Client: What is the target, and where does the binder sit?

Consultant: It is a J domain-containing protein from Alteromonadaceae, possibly just one domain. The binder, a nanobody, sits against a site made mostly of helices and loops. Every structure and outcome here is a computational prediction, not a measurement.

Client: The target sequence is: MSRAPDITGPLHDILREYPQGLSEHQLITRLKQPQVGILSARLNLADPLCLFQTHFYVFHQLYQLRNQLREQQQGDMTISATSVCLLPFTPGEKALGESDSLAAYYLDWNNFDNTGKEDVNALLNDFWQRMAGQVPDDERRQALAALDLPEDASAQQIRRQYRVLIHRHHPDKGGDTDVTRKLNAAYRKLL

The starting nanobody, numbered sequentially rather than by an antibody scheme, is: QVQLVESGGGLVQAGGSLRLSCAASGIILIIFTVAWYRQDPGKQRALVARITIDGDTNYDDSVKGRFTISRDNAKNTVHLQMNSLKPEDTAVYYCNADYKSYNLDYWGQGTQVTVSS

A model of the two together, with the target as the first chain:
Amino acid sequence: MSRAPDITGPLHDILREYPQGLSEHQLITRLKQPQVGILSARLNLADPLCLFQTHFYVFHQLYQLRNQLREQQQGDMTISATSVCLLPFTPGEKALGESDSLAAYYLDWNNFDNTGKEDVNALLNDFWQRMAGQVPDDERRQALAALDLPEDASAQQIRRQYRVLIHRHHPDKGGDTDVTRKLNAAYRKLL
Amino acid sequence: QVQLVESGGGLVQAGGSLRLSCAASGIILIIFTVAWYRQDPGKQRALVARITIDGDTNYDDSVKGRFTISRDNAKNTVHLQMNSLKPEDTAVYYCNADYKSYNLDYWGQGTQVTVSS
């Protein structure tokens, strides 16, 4: 059952850039970078539930990627907290997989769904909405672009830029009402 | 709220066995390095056994071959099987869960193990 976006392609691309491998922390940091944009920079990884959910999603996808590489006889992977690394495909011994209790754990979404109960239900819903509905991130990007701001603009930068742009297009100087309407719409989405 | 709760301690005669359990709520232990520490009166806590997220184990030399740390991910617990107990094993035993990359470090309240001659 697919619960989340398929990111095996982007994961594969990242791992090819690092033939020596990446730690889990390095990989998560890469996935949060704006140019990758797969994980939200707003995820609070100091929160233990959020950390677990992020970890599980990434490892689920890593084991999916490993299965894909093995099935297509294109490669293999080391998957651990300290090293995630692409390996050459080895027919027979490595292709059979050793005891894979961790793979069984991470490939089973029940292990994600049963992590918390009452205290974390809102966080689970919010996490999956952010992961399934990346439209809000696209809307944020479009709103920032409408204000001529980069994707990592701070709230202070957003307010300052909005003031500059709305003053420049002030209605009492014959400003374009379509431009003002677009600026206001973009600003409201960001705050 | 994060809680680690140890159980399974008690009084046992030398040569006997105990099984300590550390149950967690508010965190999922599989992603943590989990360890058992012991504390003697007037001393700092000392590592007894550790299991990493990848399943690697470490033991203090004094317990190698006698103690075994293991995970039960389905129950979100970690166990310490303590065999061939000696009076020197008498201490308060604490469960610790650690994720250093995000400065997460949790401790239980401890369980007393007493080994009589």

In the binder, Ile31 of CDR1 rests against target Leu51, Phe52 and His55, while Asp54 of CDR2 touches target Ser80 and hydrogen-bonds to the Ala81 backbone. Verdict on Ile31Asn/Asp54Asn?

Consultant: Predicted to be detrimental relative to the starting design, our current lead. No reliable pose emerges. A polar amide may suit that greasy patch poorly, but the lost charge could also matter.

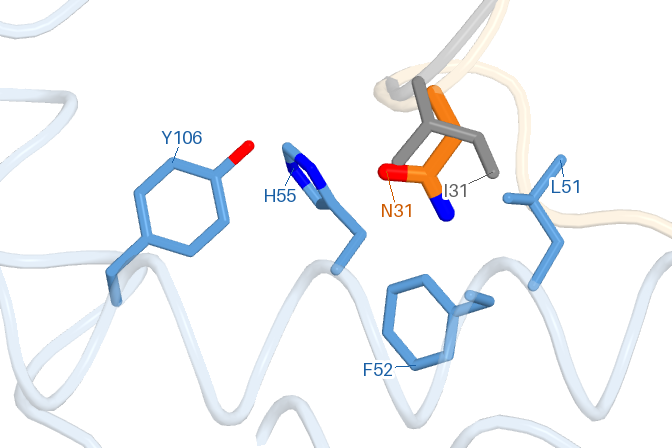
Ile31Asn is overlaid on the lead's pose near target Leu51, Phe52 and His55, with the old side chain gray, the new one orange and target residues blue. These views use one predicted model apiece and draw its polar contacts as dashes; only those that persist from model to model count as bonds in the text.

Client: Does Asp54Ser alone, at that contact with target Ser80 and Ala81, make the binder less effective?

Consultant: Yes, it is expected to be less effective. Its placement is uncertain, but serine may be too short to fit there as aspartate does.

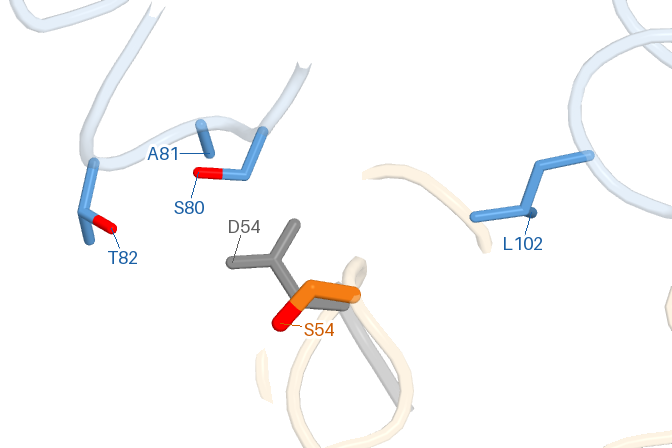
Asp54Ser is shown beside target Ser80, Ala81 and Thr82.

Client: Binder Ile28 leans on target Phe52, and Leu104 in CDR3 grazes target Ala46, Pro48 and Leu51. Is Ile28Val/Leu104Asn an improvement or a regression?

Consultant: A predicted regression, without a dependable pose. Both changes remove hydrocarbon from beside nonpolar target residues, so either could be responsible.

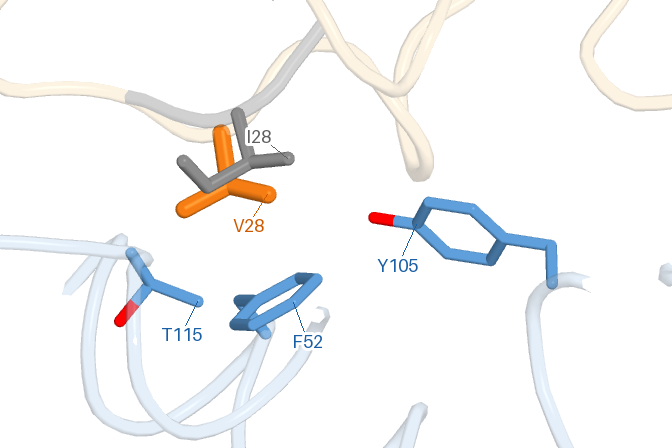
Ile28Val is overlaid on the lead's pose near target Phe52, Tyr105 and Thr115.

Client: Ile31Asp/Ser101Gly alters the isoleucine on the target's Phe52 patch and a CDR3 serine against target His25. Would dropping it mean missing a better binder?

Consultant: No, drop it; predicted binding declines. The new contacts are unclear, though burying a charge is usually costly and glycine may loosen the loop.

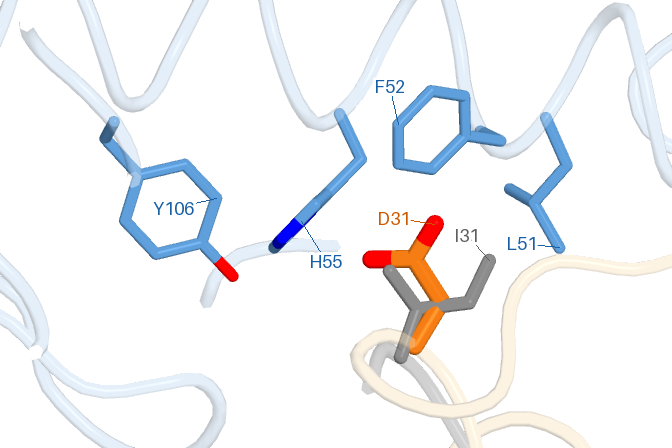
Ile31Asp is overlaid on the lead's pose near target Leu51, Phe52 and His55.

Client: Binder Ile28 meets target Phe52, and Tyr102 in CDR3 lies against target His25, Leu45 and Leu51. Which binds more tightly, Ile28Leu/Tyr102Trp or the current lead?

Consultant: The lead, by prediction. The variant cannot be placed with confidence. Both positions stay hydrophobic, so shape or bulk may be the trouble.

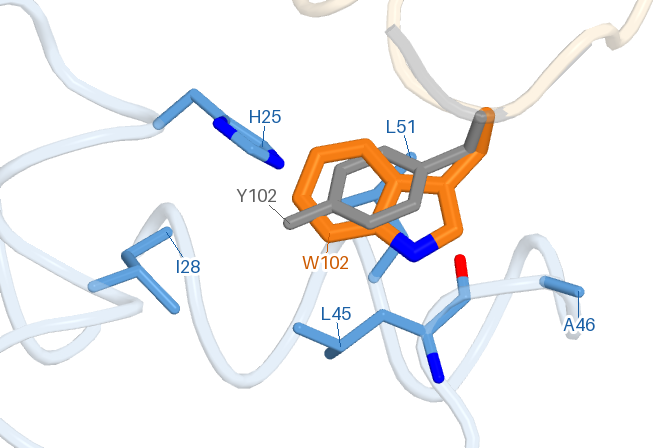
Tyr102Trp is overlaid on the lead's pose near target His25, Leu45 and Leu51.

Client: Ser101Gln/Tyr102Val replaces both binder residues resting on target His25. How would you categorise it?

Consultant: As affinity-reducing in the prediction, with no settled pose. Valine probably covers less surface than the tyrosine ring, and glutamine may crowd the serine's spot.

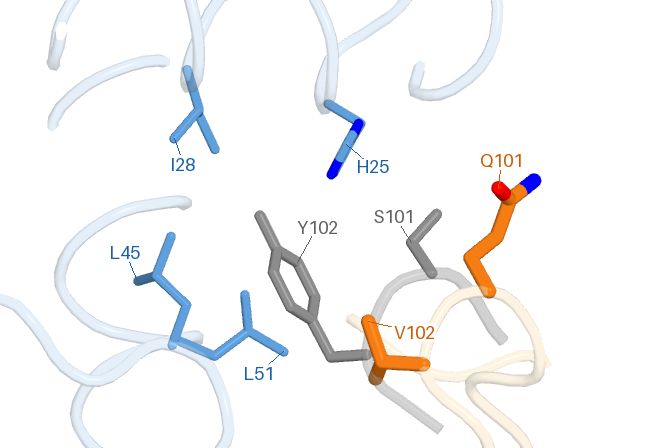
Ser101Gln/Tyr102Val is overlaid on the lead's pose near target His25, Leu45 and Leu51.

Client: Binder Ile27 in CDR1 sits on target Pro48, and binder Tyr102 on the patch around target Leu45. Verdict on Ile27Tyr/Tyr102Trp?

Consultant: Detrimental, as computed. The geometry is unresolved, but either larger side chain might be hard to accommodate.

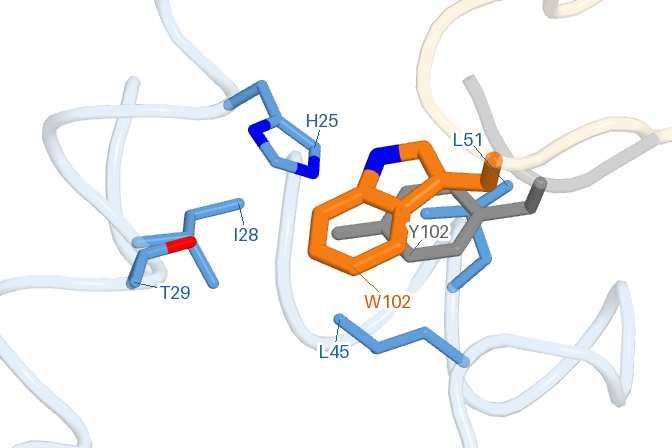
Tyr102Trp is shown beside target His25, Leu45 and Leu51.

Client: Binder Ile31 touches the target's Phe52 patch, and binder Ser101 its His25. Does Ile31Met/Ser101Arg make binding less effective?

Consultant: Yes, modelled binding is weaker, and no clear pose appears. Both replacements are longer and more flexible, perhaps where compact residues fit better.

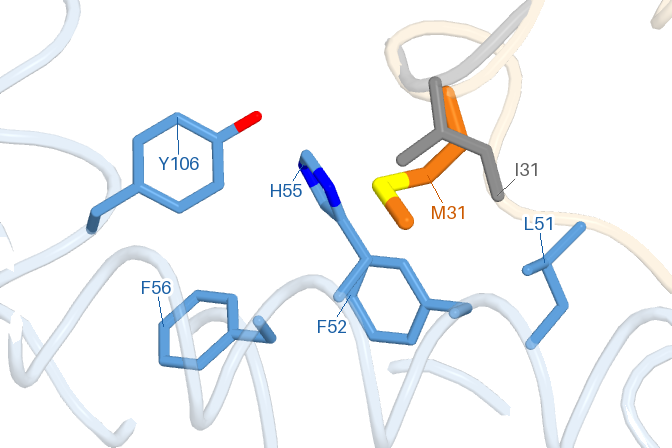
Ile31Met is overlaid on the lead's pose near target Leu51, Phe52 and His55.

Client: Ile30 in CDR1 contacts target Tyr105, and Ile53 in CDR2 contacts target His55. Is Ile30Lys/Ile53Leu an improvement or a regression?

Consultant: A predicted improvement, and it becomes the current lead. Lys30 still lies against target Tyr105, while Leu53 only brushes target His55, Leu102 and Tyr106. Binder Asp54 loses its backbone hydrogen bond. Lysine can lay its carbon chain on a ring and leave its charge in water, but the contacts don't explain the gain or say which change supplies it.

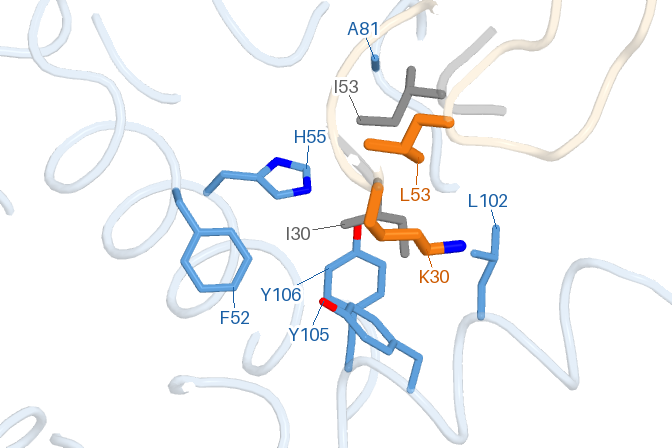
Ile30Lys/Ile53Leu is shown beside target His55, Leu102, Tyr105 and Tyr106.

Client: In this lead, Ile28 touches target Phe52 and Asn114, and Asp54 skims target Ser80 and Leu102. Would dropping Ile28Phe/Asp54Ser mean missing a better binder?

Consultant: No, predicted binding falls sharply, leaving no trustworthy pose. Asp54Ser is unfavorable alone in the starting design, and phenylalanine may add crowding.

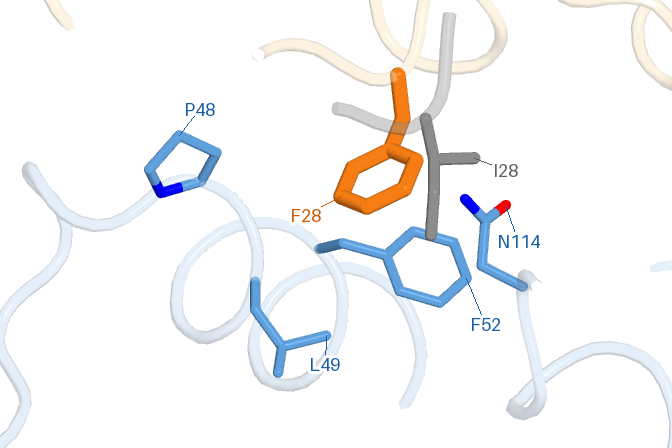
Ile28Phe is shown beside target Pro48, Phe52 and Asn114.

Client: Gly26 in CDR1 just reaches target Pro48, and binder Leu53 lightly touches target His55, Leu102 and Tyr106. Which binds more tightly, Gly26Met/Leu53Arg or the current lead?

Consultant: The lead, by a wide predicted margin. The variant's placement is uncertain. The loop may need glycine's backbone freedom, or arginine may sit badly among largely nonpolar neighbors.

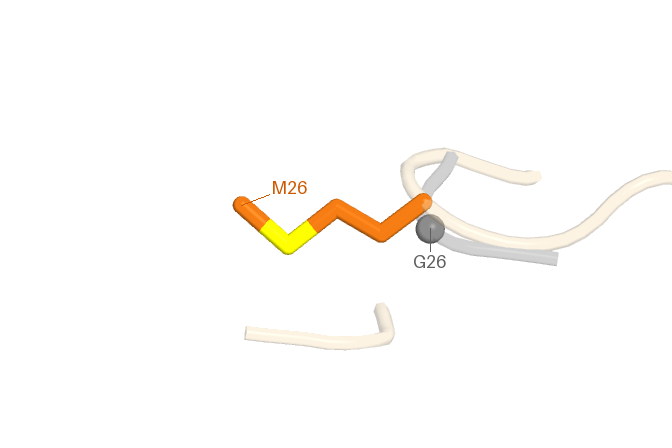
Gly26Met is overlaid on the lead's pose, with no target residue close enough to draw.

Client: Binder Ile28 rests on target Phe52 and Asn114, and binder Lys30 on target Tyr105. How would you categorise Ile28Leu/Lys30Gln?

Consultant: As strongly affinity-reducing in the prediction, with no reliable contacts to inspect. Ile28Leu again accompanies a loss, suggesting that isoleucine's branching matters, although removing the positive charge could too.

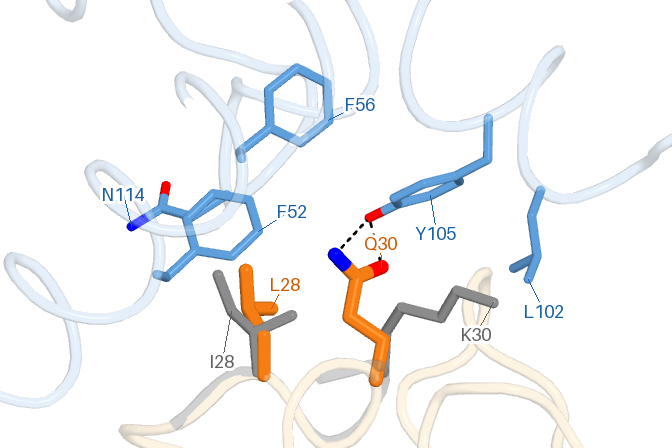
Ile28Leu/Lys30Gln is shown beside target Phe52, Tyr105 and Asn114.

Client: Binder Lys30 touches target Tyr105, and binder Ile31 now touches target Phe52 and His55. Verdict on Lys30Arg/Ile31Val?

Consultant: Predicted to be beneficial, so both changes join the current lead. Each keeps its partners, and the differences appear in CDR3. Binder Tyr99 gains packing against target Glu24 and a hydrogen bond to target His55. Binder Ser101 trades its contact with target His25 for a hydrogen bond to Glu24, and binder Leu104 eases off target Ala46. The pair may let the nanobody settle differently, but neither change can be credited alone.

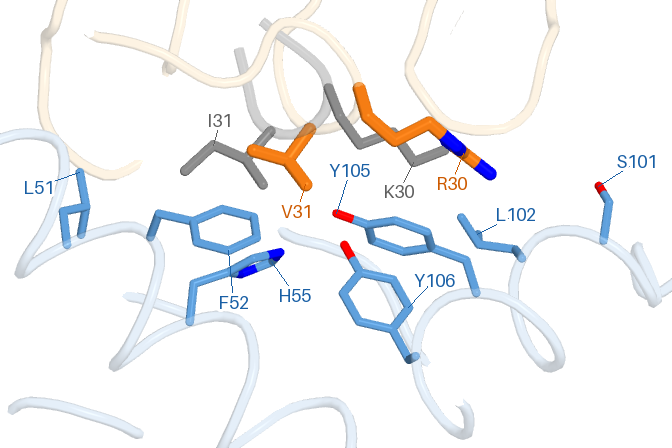
Lys30Arg/Ile31Val is shown beside target Phe52, His55 and Tyr105.

Client: So Tyr99 hydrogen-bonds to target Glu24 and His55, and lies against Glu24 and Leu51. Does Tyr99Arg make the binder less effective?

Consultant: No, it is predicted to be more effective, and becomes the current lead. Arg99 forms a salt bridge with target Glu24 and still touches Leu51. That charge pairing is the likeliest reason, though CDR2 also engages: Leu53 meets target Ala81, and Asp54 regains target Ser80 and the Ala81 backbone bond. In exchange, binder Ser101 loses its bond to Glu24, while binder Tyr102 and Leu104 lose packing against target Ile28 and Leu51, respectively.

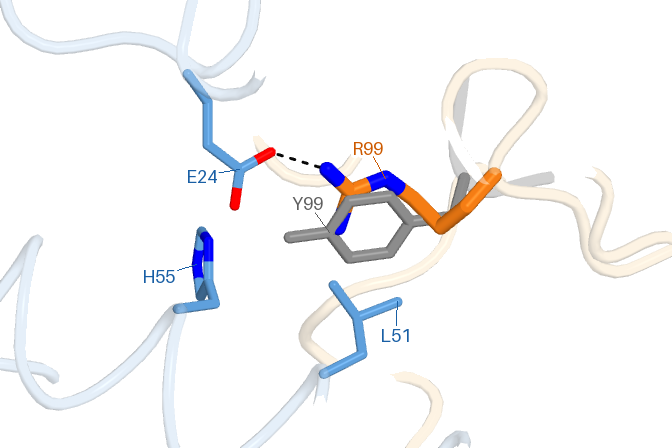
Tyr99Arg is shown beside target Glu24, Leu51 and His55.

Client: Binder Val31 sits on target Phe52 and His55, while its neighbor Phe32 has no steady target contact. Is Val31Ile/Phe32Tyr an improvement or a regression?

Consultant: A large predicted regression, with no convincing pose. Isoleucine fits the earlier leads, so either it suits this one less well or the added hydroxyl may disturb CDR1.

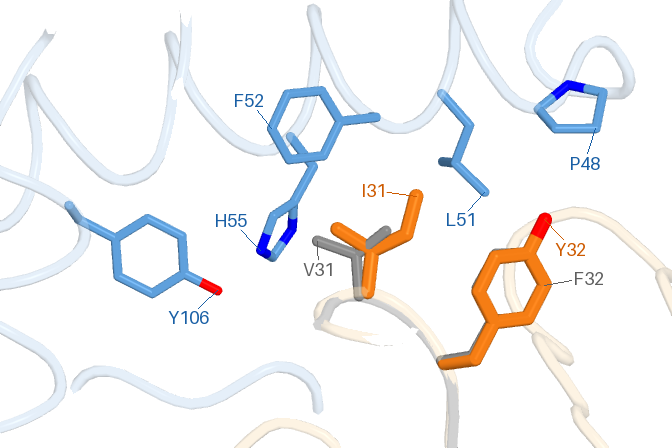
Val31Ile/Phe32Tyr is overlaid on the lead's pose near target Leu51, Phe52 and His55.

Client: Binder Arg30 contacts target Tyr105, and binder Tyr102 contacts target His25, Leu45 and Leu51. Would dropping Arg30Ile/Tyr102Trp mean missing a better binder?

Consultant: No, expected binding declines steeply, and the pose is unresolved. Every variant carrying Tyr102Trp fares worse, which suggests excess bulk, but undoing the charge at position 30 may contribute.

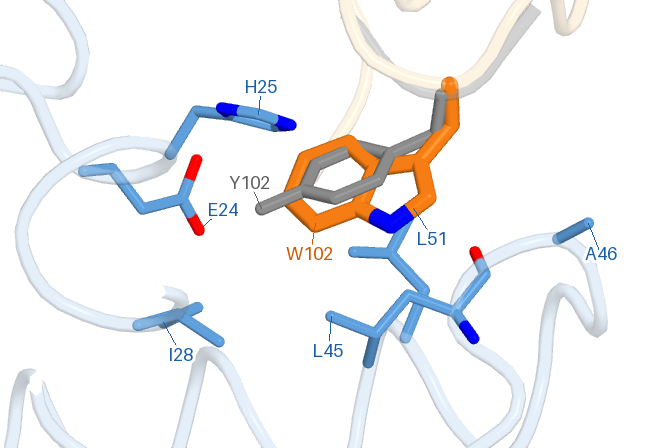
Tyr102Trp is overlaid on the lead's pose near target Glu24, His25, Leu45 and Leu51.

Client: Gly26Tyr/Tyr102Leu replaces that same tyrosine and the glycine grazing target Pro48. Which binds more tightly, this variant or the current lead?

Consultant: The lead is predicted to bind far more tightly. Tyr26 still only grazes Pro48, and binder Leu102 keeps target Leu45 and Leu51 but loses His25. Binder Ser101 also leaves His25, and binder Arg99 leaves Leu51. Binder Arg30 gains a hydrogen bond to target Tyr106, and binder Val31 reaches Leu51, apparently without compensating. Uncovering His25 may be the cost, as may losing the glycine.

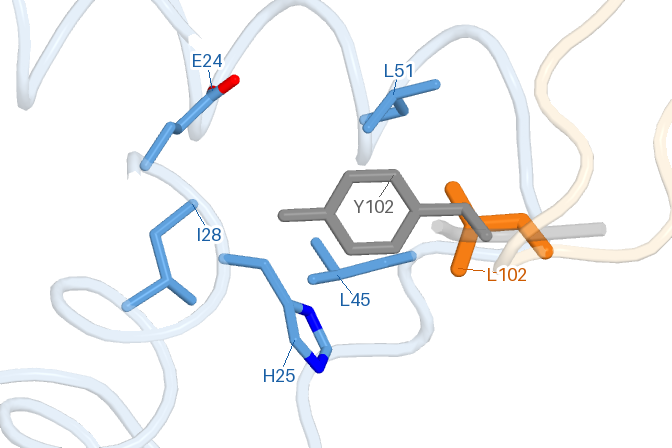
Tyr102Leu is shown beside target His25, Leu45 and Leu51.

Client: The binder's own Tyr106, in CDR3, makes glancing contact with target Pro48. How would you categorise Tyr106Phe?

Consultant: As about affinity-neutral in the prediction, so the current lead stays. Phenylalanine makes the same faint contact, suggesting that the hydroxyl contributes little.

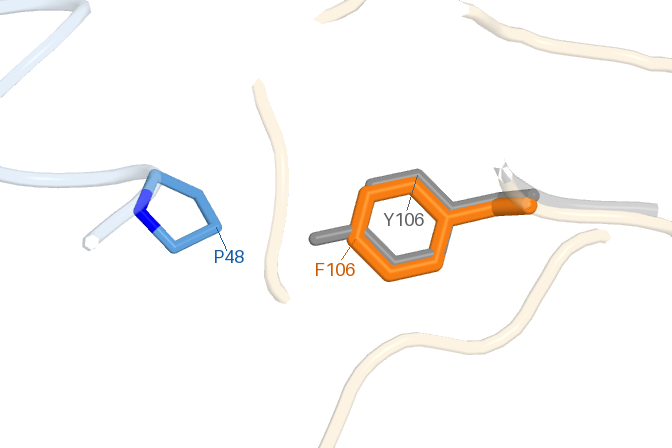
Tyr106Phe is shown beside target Pro48.

Client: Which design is best overall?

Consultant: The one carrying Ile30Arg/Ile31Val/Ile53Leu/Tyr99Arg relative to the start. It is predicted to bind far better than the starting nanobody, with moderate confidence in its modelled interface.

Its sequence is: QVQLVESGGGLVQAGGSLRLSCAASGIILRVFTVAWYRQDPGKQRALVARITLDGDTNYDDSVKGRFTISRDNAKNTVHLQMNSLKPEDTAVYYCNADRKSYNLDYWGQGTQVTVSS

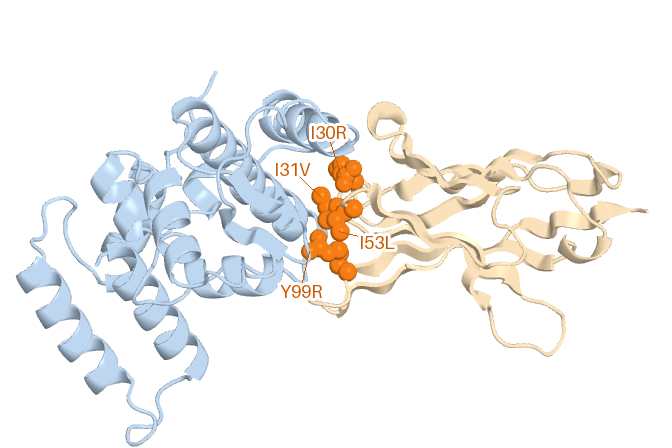
The final complex is shown with the target pale blue, the binder pale orange and the side chains that differ from the start as orange spheres.

Client: What does this target want from a binder?

Consultant: The predictions favor a hydrophobic contact surface supported by specific polar partners. In CDR1, that means Ile27 on target Pro48, Ile28 and a compact Val31 on target Phe52, and a long, positively charged residue at 30 along target Tyr105. In CDR2, they favor Leu53 and Asp54 against target Ala81, with the aspartate bonding to its backbone, although one lead improves despite losing that bond. In CDR3, they favor Arg99 paired with target Glu24, a small Ser101 by target His25, Tyr102 spanning target His25, Leu45 and Leu51, and Leu104 on target Ala46.

They lean against polar or longer residues at binder position 31, serine at 54, tryptophan or aliphatic residues at 102, and replacing binder Gly26 or Ile28. The preferences for Arg99 and Asp54 rest on single changes. The rest are inferred from paired changes and modelled contacts, so they are less certain.